# Mutating an antibody Fv against a polymerase nucleotidyl transferase domain

This site poses a problem of mixed charge. Lysines and arginine share a helix with a glutamate, beside a histidine-bearing loop and a patch of leucine, aspartate and tyrosine. A binder must accommodate both signs of charge, long aliphatic side-chain stems and exposed backbone.

The target is a bacterial polymerase nucleotidyl transferase domain-containing protein, possibly just one domain of it: MDSRADIIEQLKIFRKNLEKRIHVDRVIFFGSRVSGGPGGDSDIDLIVVSEDFAGKRFRHRPLGFYDYWTLEYPVDFLCYTTEEFDKLKDQVTIVRNAVDTGVEIS

The starting Fv is: VH: QVQLRESGPGLVKPSQTLSLTCTVSGDSVSSRGSFWNWIRQRPGRGLEWIGYINDQESTEYNPSLRSRIAISLETAKNQLSLRLSSVSAADTAIYYCARASRLRYGEINYLAFDFWGQGTLVTVSS VL: DIQMTQSPSSLSASVGDRVTITCRASHNVSIDLNWYQQKPGKAPKLLIYAASALHSGVPSRFSGSGSRTDFTLTISSLQPEDFAAYYCQQAYSSTLTFGQGTRLEIK

Predicted structure:
């Protein structure tokens, strides 16, 4: 089992690789693995923010991301444009919760 | 047209720092999505990637050289630079700067070196 | 670090020949594999990206194929201007690496 710090370091590498596909504005690691929830086996939850998602259907936005996924955990990608992210972070949403409790991957 | 041109001293003494500049015309070093690279070719050898800096000033370096490399942008002059410290004869090479860009294939972009400078020879000799 | 191994290191061929150069990655690189041509005394130029996508202005006699670890560059009918060095390069890892190169010489 990787520690939280080890996961964060692997996610930084993932972000760098993702920059070869899209211009990444933000990546936020959130959910039970950040907050210390009961299951250490839960999925990794990531928000990815990029203007390059504009004009793409939500479910198509993470296309090609799994090519760079080398971590031994399942992942959920929530992919937003900057405009969508800015709106959702100010409402009672999963995005606001992720901003409030998550870890910025830089 | 995008053009890149390397400049710097042709001769450097061992143990000194090699400093090179790449001047970009027809594009901005701050252009969204561009990766600015240094690549070298030692005599009779193949291409060796040194590192890059992107428009967000994020860097990556060749692990075998990482402790000796610094790559930076000078946006006011539309330039990128390479500093390689503690040089030896093994650092004698032609040094290229190159732009890598996200090139579309289907619905996905792929990184490739789409523009190269002409190269500049740097000789390390006492 | 992902090692890229090209085969052969050199070959001789005649104008009109079909030529195949291979590139093997030590780890899975998906299709993040590029090919470059370098003529003597000149900078490299991009031929193929994404394993098989032909870069703008590159003649259609050049083609690429492969995925994951095994890749090929093919020249269907060799022309005099094709005598050069050829390099594969992976862009999958955060650290980029080239193959050692293949020198194509006139027979």
């Amino acid at each position: 089992m990787d520690s939280r710090a080890d996961i964060i370091e692997q996610l930084k590498i993932f972000r760098k690789n993702l920059e070869k596909r899209i211009h990444v504005d933000r990546v936020i690691f959130f959910g039970s693995r950040v907050s210390g929830g009961p299951g250490g086996d839960s999925d990794i939850d990531l928000i990815v923010v990029s203007e390059d998602f504009a004009g793409k259907r939500f479910r198509h936005r993470p296309l090609g991301f799994y090519d760079y996924w080398t971590l031994e955990y399942p992942v959920d990608f929530l992919c937003y444009t900057t405009e969508e992210f800015d709106k959702l972070k100010d409402q009672v949403t999963i995005v606001r919760n992720a901003v409030d409790t998550g870890v910025e991957i830089s | 047209q995008v053009q890149l041109r390397e400049s710097g001293p042709g001769l450097v003494k061992p143990s000194q720092t090699l400093s090179l500049t790449c001047t970009v015309s027809g594009d901005s070093v701050s252009s969204r999505g561009s990766f600015w690279n240094w690549i070298r070719q030692r005599p009779g050898r193949g291409l060796e990637w040194i590192g890059y800096i992107n428009d967000q000033e994020s860097t990556e370096y060749n692990p075998s050289l990482r402790s000796r490399i610094a790559i930076s942008l000078e946006t006011a002059k539309n330039q990128l630079s390479l500093r390689l410290s503690s040089v030896s004869a093994a650092d004698t090479a032609i040094y290229y700067c190159a732009r890598a860009s996200r090139l579309r294939y289907g619905e996905i972009n792929y990184l490739a070196f789409d523009f190269w400078g002409q190269g500049t020879l740097v000789t390390v000799s006492s | 670090d992902i090692q890229m191994t090209q085969s052969p290191s050199s070959l001789s061929a005649s104008v009109g020949d079909r030529v195949t150069i291979t590139c093997r990655a030590s780890h899975n690189v998906s299709i993040d594999l590029n090919w470059y041509q370098q003529k003597p005394g000149k900078a490299p130029k991009l031929l193929i990206y994404a394993a098989s996508a032909l870069h703008s202005g590159v003649p259609s006699r050049f083609s690429g194929s492969g995925s994951r670890t095994d890749f090929t560059l093919t020249i269907s009918s060799l022309q005099p201007e094709d005598f050069a060095a050829y390099y594969c390069q992976q862009a999958y890892s955060s650290t980029l690496t080239f193959g050692q190169g293949t020198r194509l010489e006139i027979k």

All structures and binding effects here are computational predictions, with no experimental measurements behind them. H: and L: mark the antibody's heavy and light chains, numbered sequentially along each; unprefixed residues belong to the target. Each variant is made from and compared with the template, the best design so far.

## H:R102E

H:R102E underperforms the starting design by a wide margin in silico. The CDR-H3 arginine forms a salt bridge with E19, hydrogen bonds to the backbone of E19 and I22, and packs along K20 through H23. Glutamate cannot donate those bonds and would probably repel E19, though the variant yields no reliable pose to inspect.

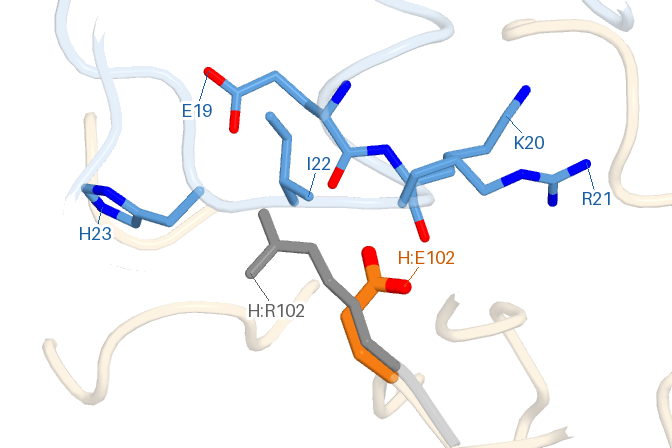
H:R102E is overlaid on the template's pose near E19 through H23, with the old side chain gray, the new one orange and target residues blue. In every panel, a dashed line is a polar contact in that particular model; the text goes by what most predictions agree on, which may be fewer bonds.

## L:S93G

L:S93G is superior by the score and becomes the template. This CDR-L3 position hydrogen bonds to K20 through its backbone before and after, while H:N109 stops packing against R21. No added contact explains the gain; glycine may let the loop settle more easily around the lysine.

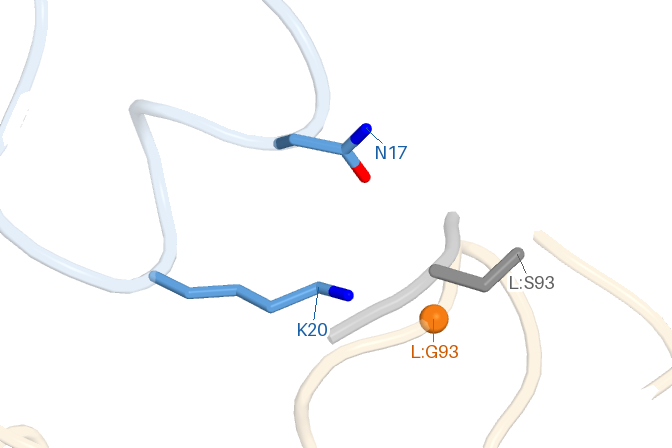
L:S93G is shown with N17 and K20.

## H:Y52F

The score is essentially unchanged by H:Y52F, and the template stays. The CDR-H2 tyrosine only grazes K16, and phenylalanine makes no consistent contact, so the hydroxyl appears dispensable. Elsewhere, H:N109 regains its packing on R21 and H:L111 loses its own on K20.

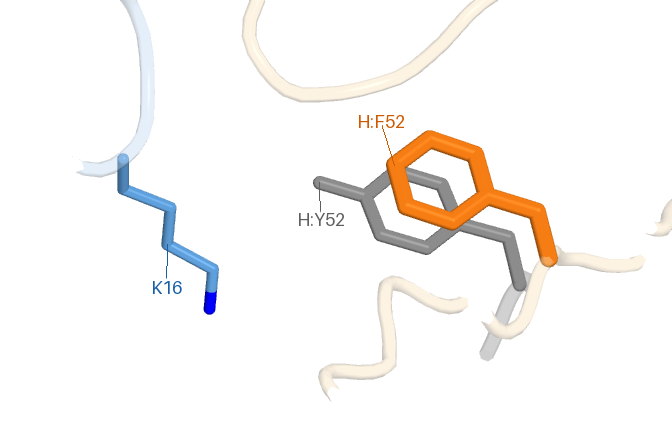
H:Y52F is shown beside K16.

## H:I108V, L:G93T and L:L96F

Together, H:I108V, L:G93T and L:L96F underperform in silico. In CDR-H3, isoleucine rests against R21, L63 and G64, whereas the shorter valine just brushes R21 and L63. In CDR-L3, L:T93 loses the backbone bond to K20, and L:F96 adds only a glancing contact with that lysine. Thinner packing and a disturbed loop are both plausible causes, but they cannot be separated here.

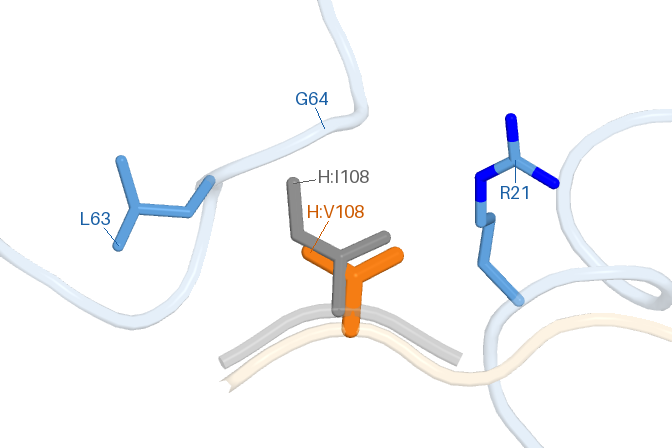
H:I108V is shown with R21, L63 and G64.

## L:Y92L

L:Y92L outperforms the template in silico and is carried forward alongside L:G93. Leucine preserves this CDR-L3 position's backbone bond to K20 and its packing on D67 and Y68, giving up tyrosine's bond to the D67 backbone.

New hydrogen bonds join L:S30 to D67, L:S94 to N17 and the H:N109 backbone to R21, while those from H:D55 to H23 and H:Q56 to the V24 backbone disappear. The smaller side chain may let the light chain seat better.

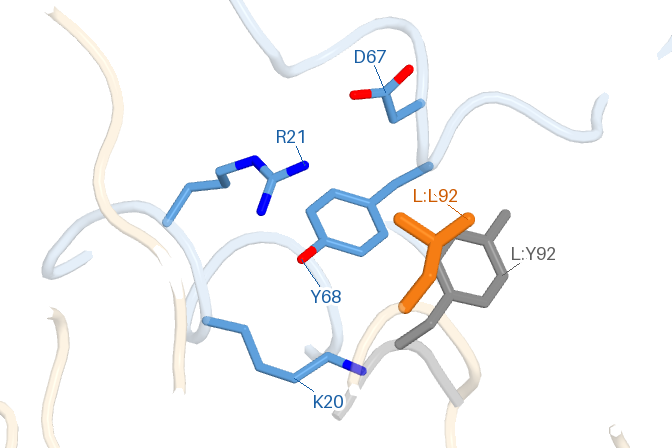
L:Y92L is shown among K20, R21, D67 and Y68.

## H:E60R, H:Y110N and L:A91Q

The combination of H:E60R, H:Y110N and L:A91Q is far inferior by the score. In CDR-H2, a salt bridge to K16 gives way to a positive charge near K16 and K20, although the arginine bonds to N17. H:N110 loses tyrosine's packing on R21, while L:Q91 keeps the backbone bond to K20. The H:R102 bridge to E19 also goes. Repulsion and lost packing could both contribute.

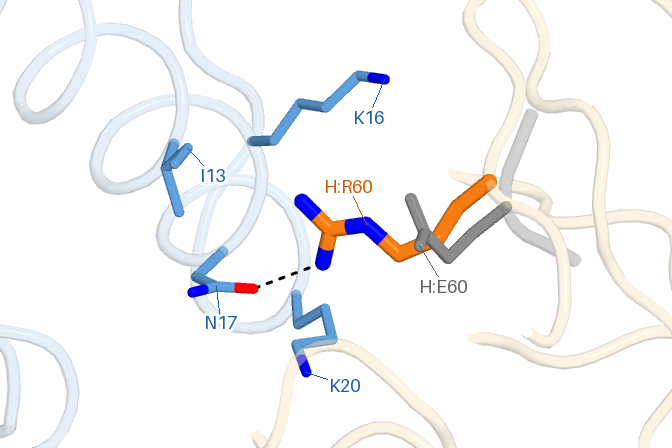
H:E60R is shown with I13, K16, N17 and K20.

## H:S34L

H:S34L is level with the template by the score and is not kept. Neither serine nor leucine at this CDR-H1 position makes lasting contact with the target, so the added hydrophobic bulk apparently has nothing to cover.

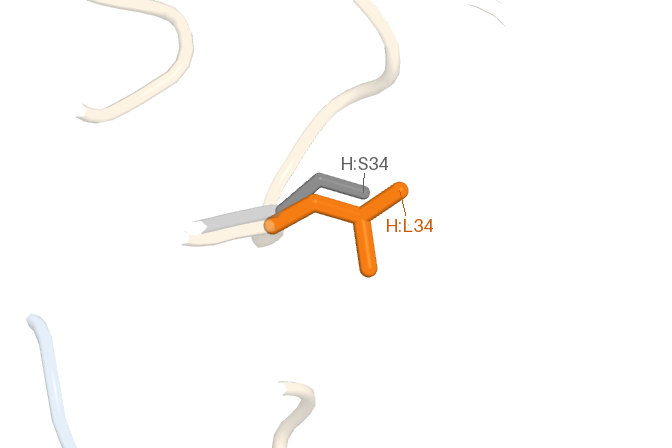
H:S34L is shown with no target residue near enough to draw.

## H:E60L

In silico, H:E60L makes no appreciable difference, so glutamate stays. Leucine still packs against K16 but cannot form the salt bridge. Nearby bonds rearrange, with H:N54 reaching E19 as H:Q56 and the H:R102 bridge let go of it. Contact with the lysine's stem may be enough here, since exposed ion pairs often gain little over solvation by water.

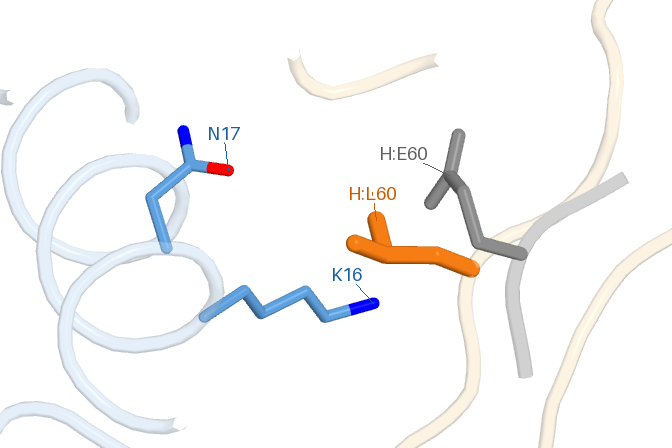
H:E60L is shown with K16 and N17.

## H:R102I

H:R102I is inferior by the score. Isoleucine retains only the packing on K20, losing arginine's salt bridge, its bonds to the target backbone and its reach along R21 through H23. New CDR-H2 bonds to E19, H23 and V24 do not make up the difference. The setback is smaller than with glutamate, consistent with losing useful contacts without adding repulsion.

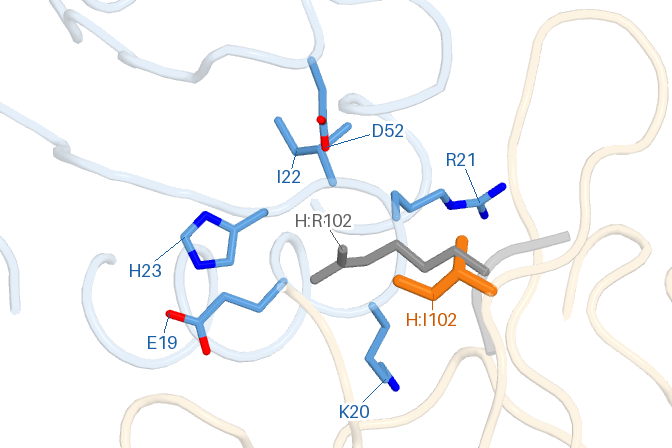
H:R102I is shown with E19 through H23 and D52.

## L:S94Q

L:S94Q neither outperforms nor underperforms in silico, and the template is retained. The CDR-L3 serine hydrogen bonds to N17, whereas glutamine only skims I13, N17 and K20. H:R32 also loses a bond to H23. Neither bond seems decisive.

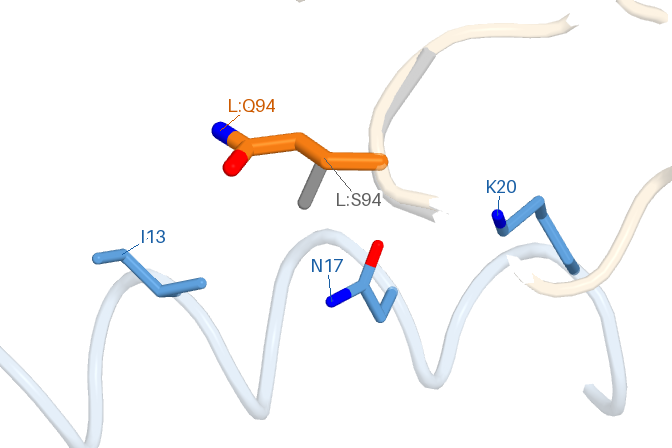
L:S94Q is shown with I13, N17 and K20.

## H:Y110L

With H:Y110L, the design underperforms in silico. The CDR-H3 tyrosine lies against R21, but leucine makes only marginal contact with K20 and R21. Packing of H:E107 on L63 and H:I108 on R21 is lost too. An aromatic face suits arginine's flat, charged group, and the ring may also brace the loop.

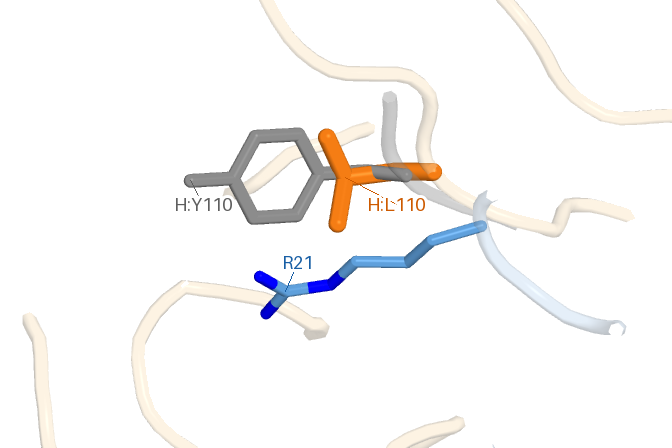
H:Y110L is shown beside R21.

## H:Y52H, H:T59Y and H:Y110L

Combining H:Y52H, H:T59Y and H:Y110L gives a variant that is inferior by the score. In CDR-H2, H:H52 loses a faint contact with K16, and H:Y59 preserves threonine's backbone bond to it. H:L110 again draws back from R21, with the same packing losses at H:E107 and H:I108. Since H:Y110L underperforms alone, it could account for the result.

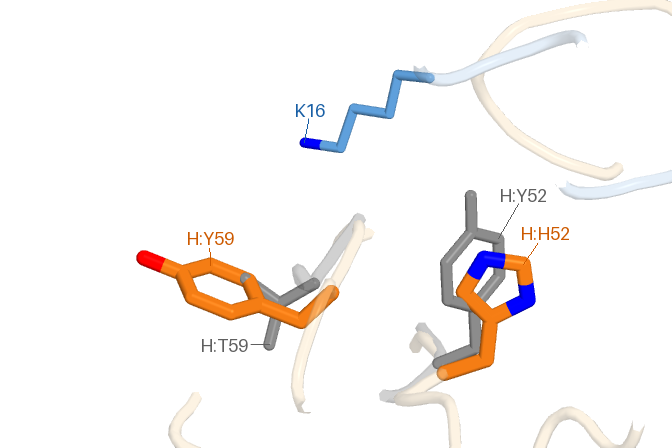
H:T59Y and H:Y52H are shown with K16.

## H:Q56R, L:L92Y and L:G93S

H:Q56R with the reversions L:L92Y and L:G93S underperforms heavily in silico. The CDR-H2 glutamine bonds to E19 and H23. Arginine forms salt bridges with E19 and D25 and bonds to H23 and the V24 backbone, but also approaches the positive R15.

The reversions keep their backbone bonds to K20, yet L:S30 releases D67 and L:S94 releases N17. Undoing two favorable mutations probably contributes, which leaves the arginine's own effect unresolved.

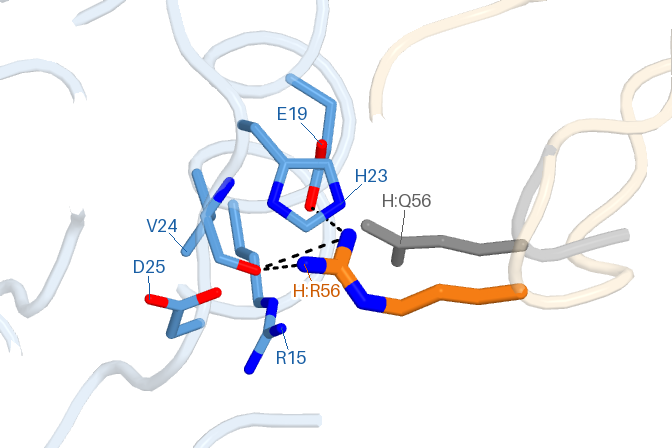
H:Q56R is shown with R15, E19, H23, V24 and D25.

## H:F35E

By the score, H:F35E is markedly inferior. The CDR-H1 phenylalanine packs against E19 and K20, and the glutamate variant has no dependable pose. Although an acid might seem suited to K20, it removes a broad nonpolar surface and probably brings negative charge close to E19.

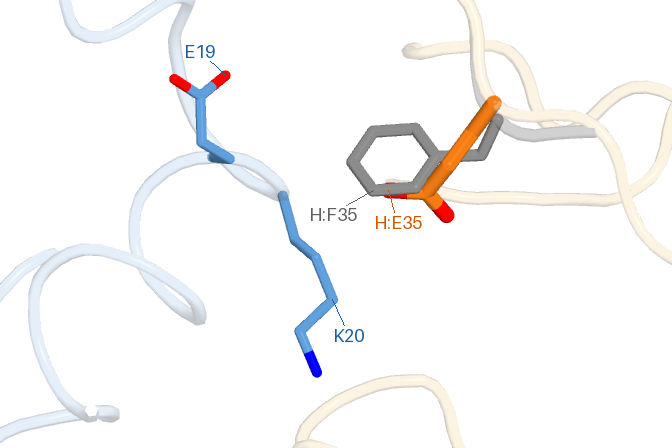
H:F35E is overlaid on the template's pose beside E19 and K20.

## H:N109Q

H:N109Q ties with the template in silico and is not adopted. The CDR-H3 asparagine packs on R21 and hydrogen bonds with it through both residues' backbones. Glutamine merely grazes K20, R21 and D52. The contacts do not explain why this loss is tolerated.

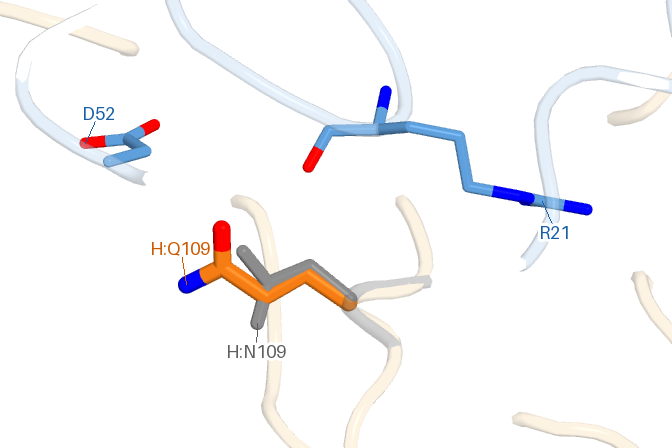
H:N109Q is shown with R21 and D52.

## L:G93Y

L:G93Y proves inferior by the score. The backbone bond to K20 survives, and the ring gains no target contact. As glycine also outperforms serine here, the likelier explanation is that this part of CDR-L3 benefits from space or backbone freedom.

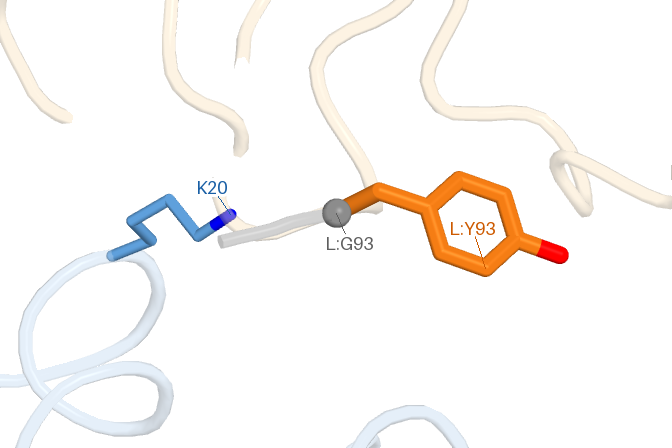
L:G93Y is shown beside K20.

## L:D32Y

The L:D32Y variant underperforms in silico. The CDR-L1 aspartate forms a salt bridge with R21, despite lying near the like-charged D67. Tyrosine hydrogen bonds to both and packs on them and Y68, while the H:N109 backbone bond to R21 and two heavy-chain bonds to H23 vanish. The richer local contact apparently cannot repay the lost charge pairing and the disturbance elsewhere.

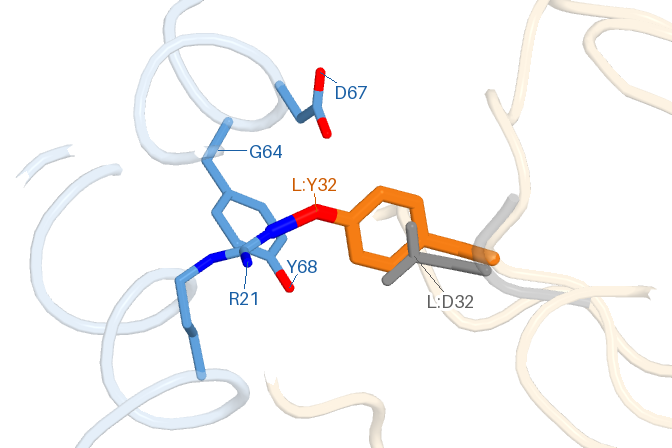
L:D32Y is shown with R21, G64, D67 and Y68.

## H:G33D, H:N54Y and H:E107D

H:G33D, H:N54Y and H:E107D together are superior by the score, and all are carried forward. Two positions that had no steady contact now engage: H:D33 in CDR-H1 hydrogen bonds to H23, and H:Y54 in CDR-H2 bonds to and packs on E19. H:D107 keeps the backbone bond to K56 but no longer packs on L63.

H:R32 trades its earlier contacts with H23 for a salt bridge to E19, a bond from its own backbone to H23 and another to the V24 backbone. H:Q56 releases E19. This reorganized polar network may explain the gain, but no single mutation can be credited.

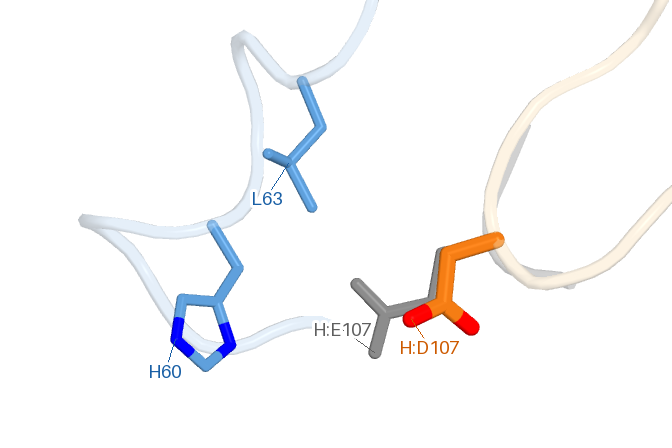
H:E107D is shown with target residues H60 and L63.

## The resulting design

The best design overall carries L:S93G, L:Y92L, H:G33D, H:N54Y and H:E107D. It is far superior to the start by the score, and its interface is predicted with confidence.

Its sequence is: VH: QVQLRESGPGLVKPSQTLSLTCTVSGDSVSSRDSFWNWIRQRPGRGLEWIGYIYDQESTEYNPSLRSRIAISLETAKNQLSLRLSSVSAADTAIYYCARASRLRYGDINYLAFDFWGQGTLVTVSS VL: DIQMTQSPSSLSASVGDRVTITCRASHNVSIDLNWYQQKPGKAPKLLIYAASALHSGVPSRFSGSGSRTDFTLTISSLQPEDFAAYYCQQALGSTLTFGQGTRLEIK

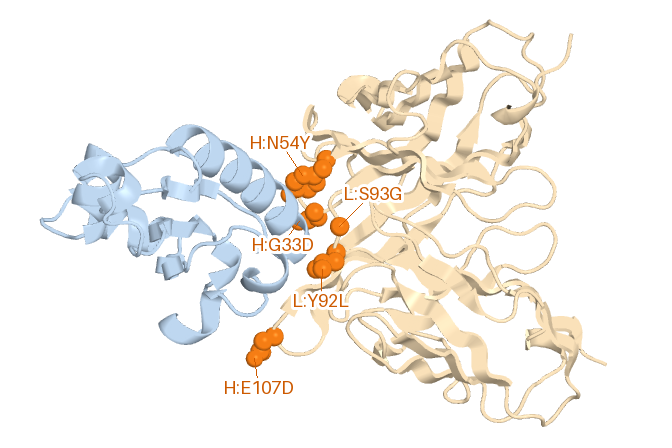
The whole complex shows the target in pale blue, the binder in pale orange and the side chains that differ from the start as orange spheres.

## What the predictions favor at this site

The modelled interface centers on E19 through H23. The predictions favor arginine at H:102, where it combines packing with bonds to the target backbone, and phenylalanine at H:35, across E19 and K20. An acid at either position is strongly disfavored. Around R21, they favor an aromatic ring at H:110 and a carboxylate at L:32. H:I108 covers R21 and L63, although its shortening is tested only in combination.

K20 is held by the backbone of L:91 through L:93. Predicted binding is best with leucine at L:92, against D67 and Y68, and glycine at L:93, where bulk is best avoided. H:D33, H:Y54 and H:D107 are favored as a set, with the first two adding polar contacts to H23 and E19.

H:Y52F, H:S34L, H:E60L, L:S94Q and H:N109Q each leave predicted binding about the same, so these positions offer some latitude. Positive charge at H:60, near K16 and K20, remains suspect but is not tested alone. Above all, the predictions argue against giving up the core contacts with E19, K20 and R21 in exchange for a larger number of new ones.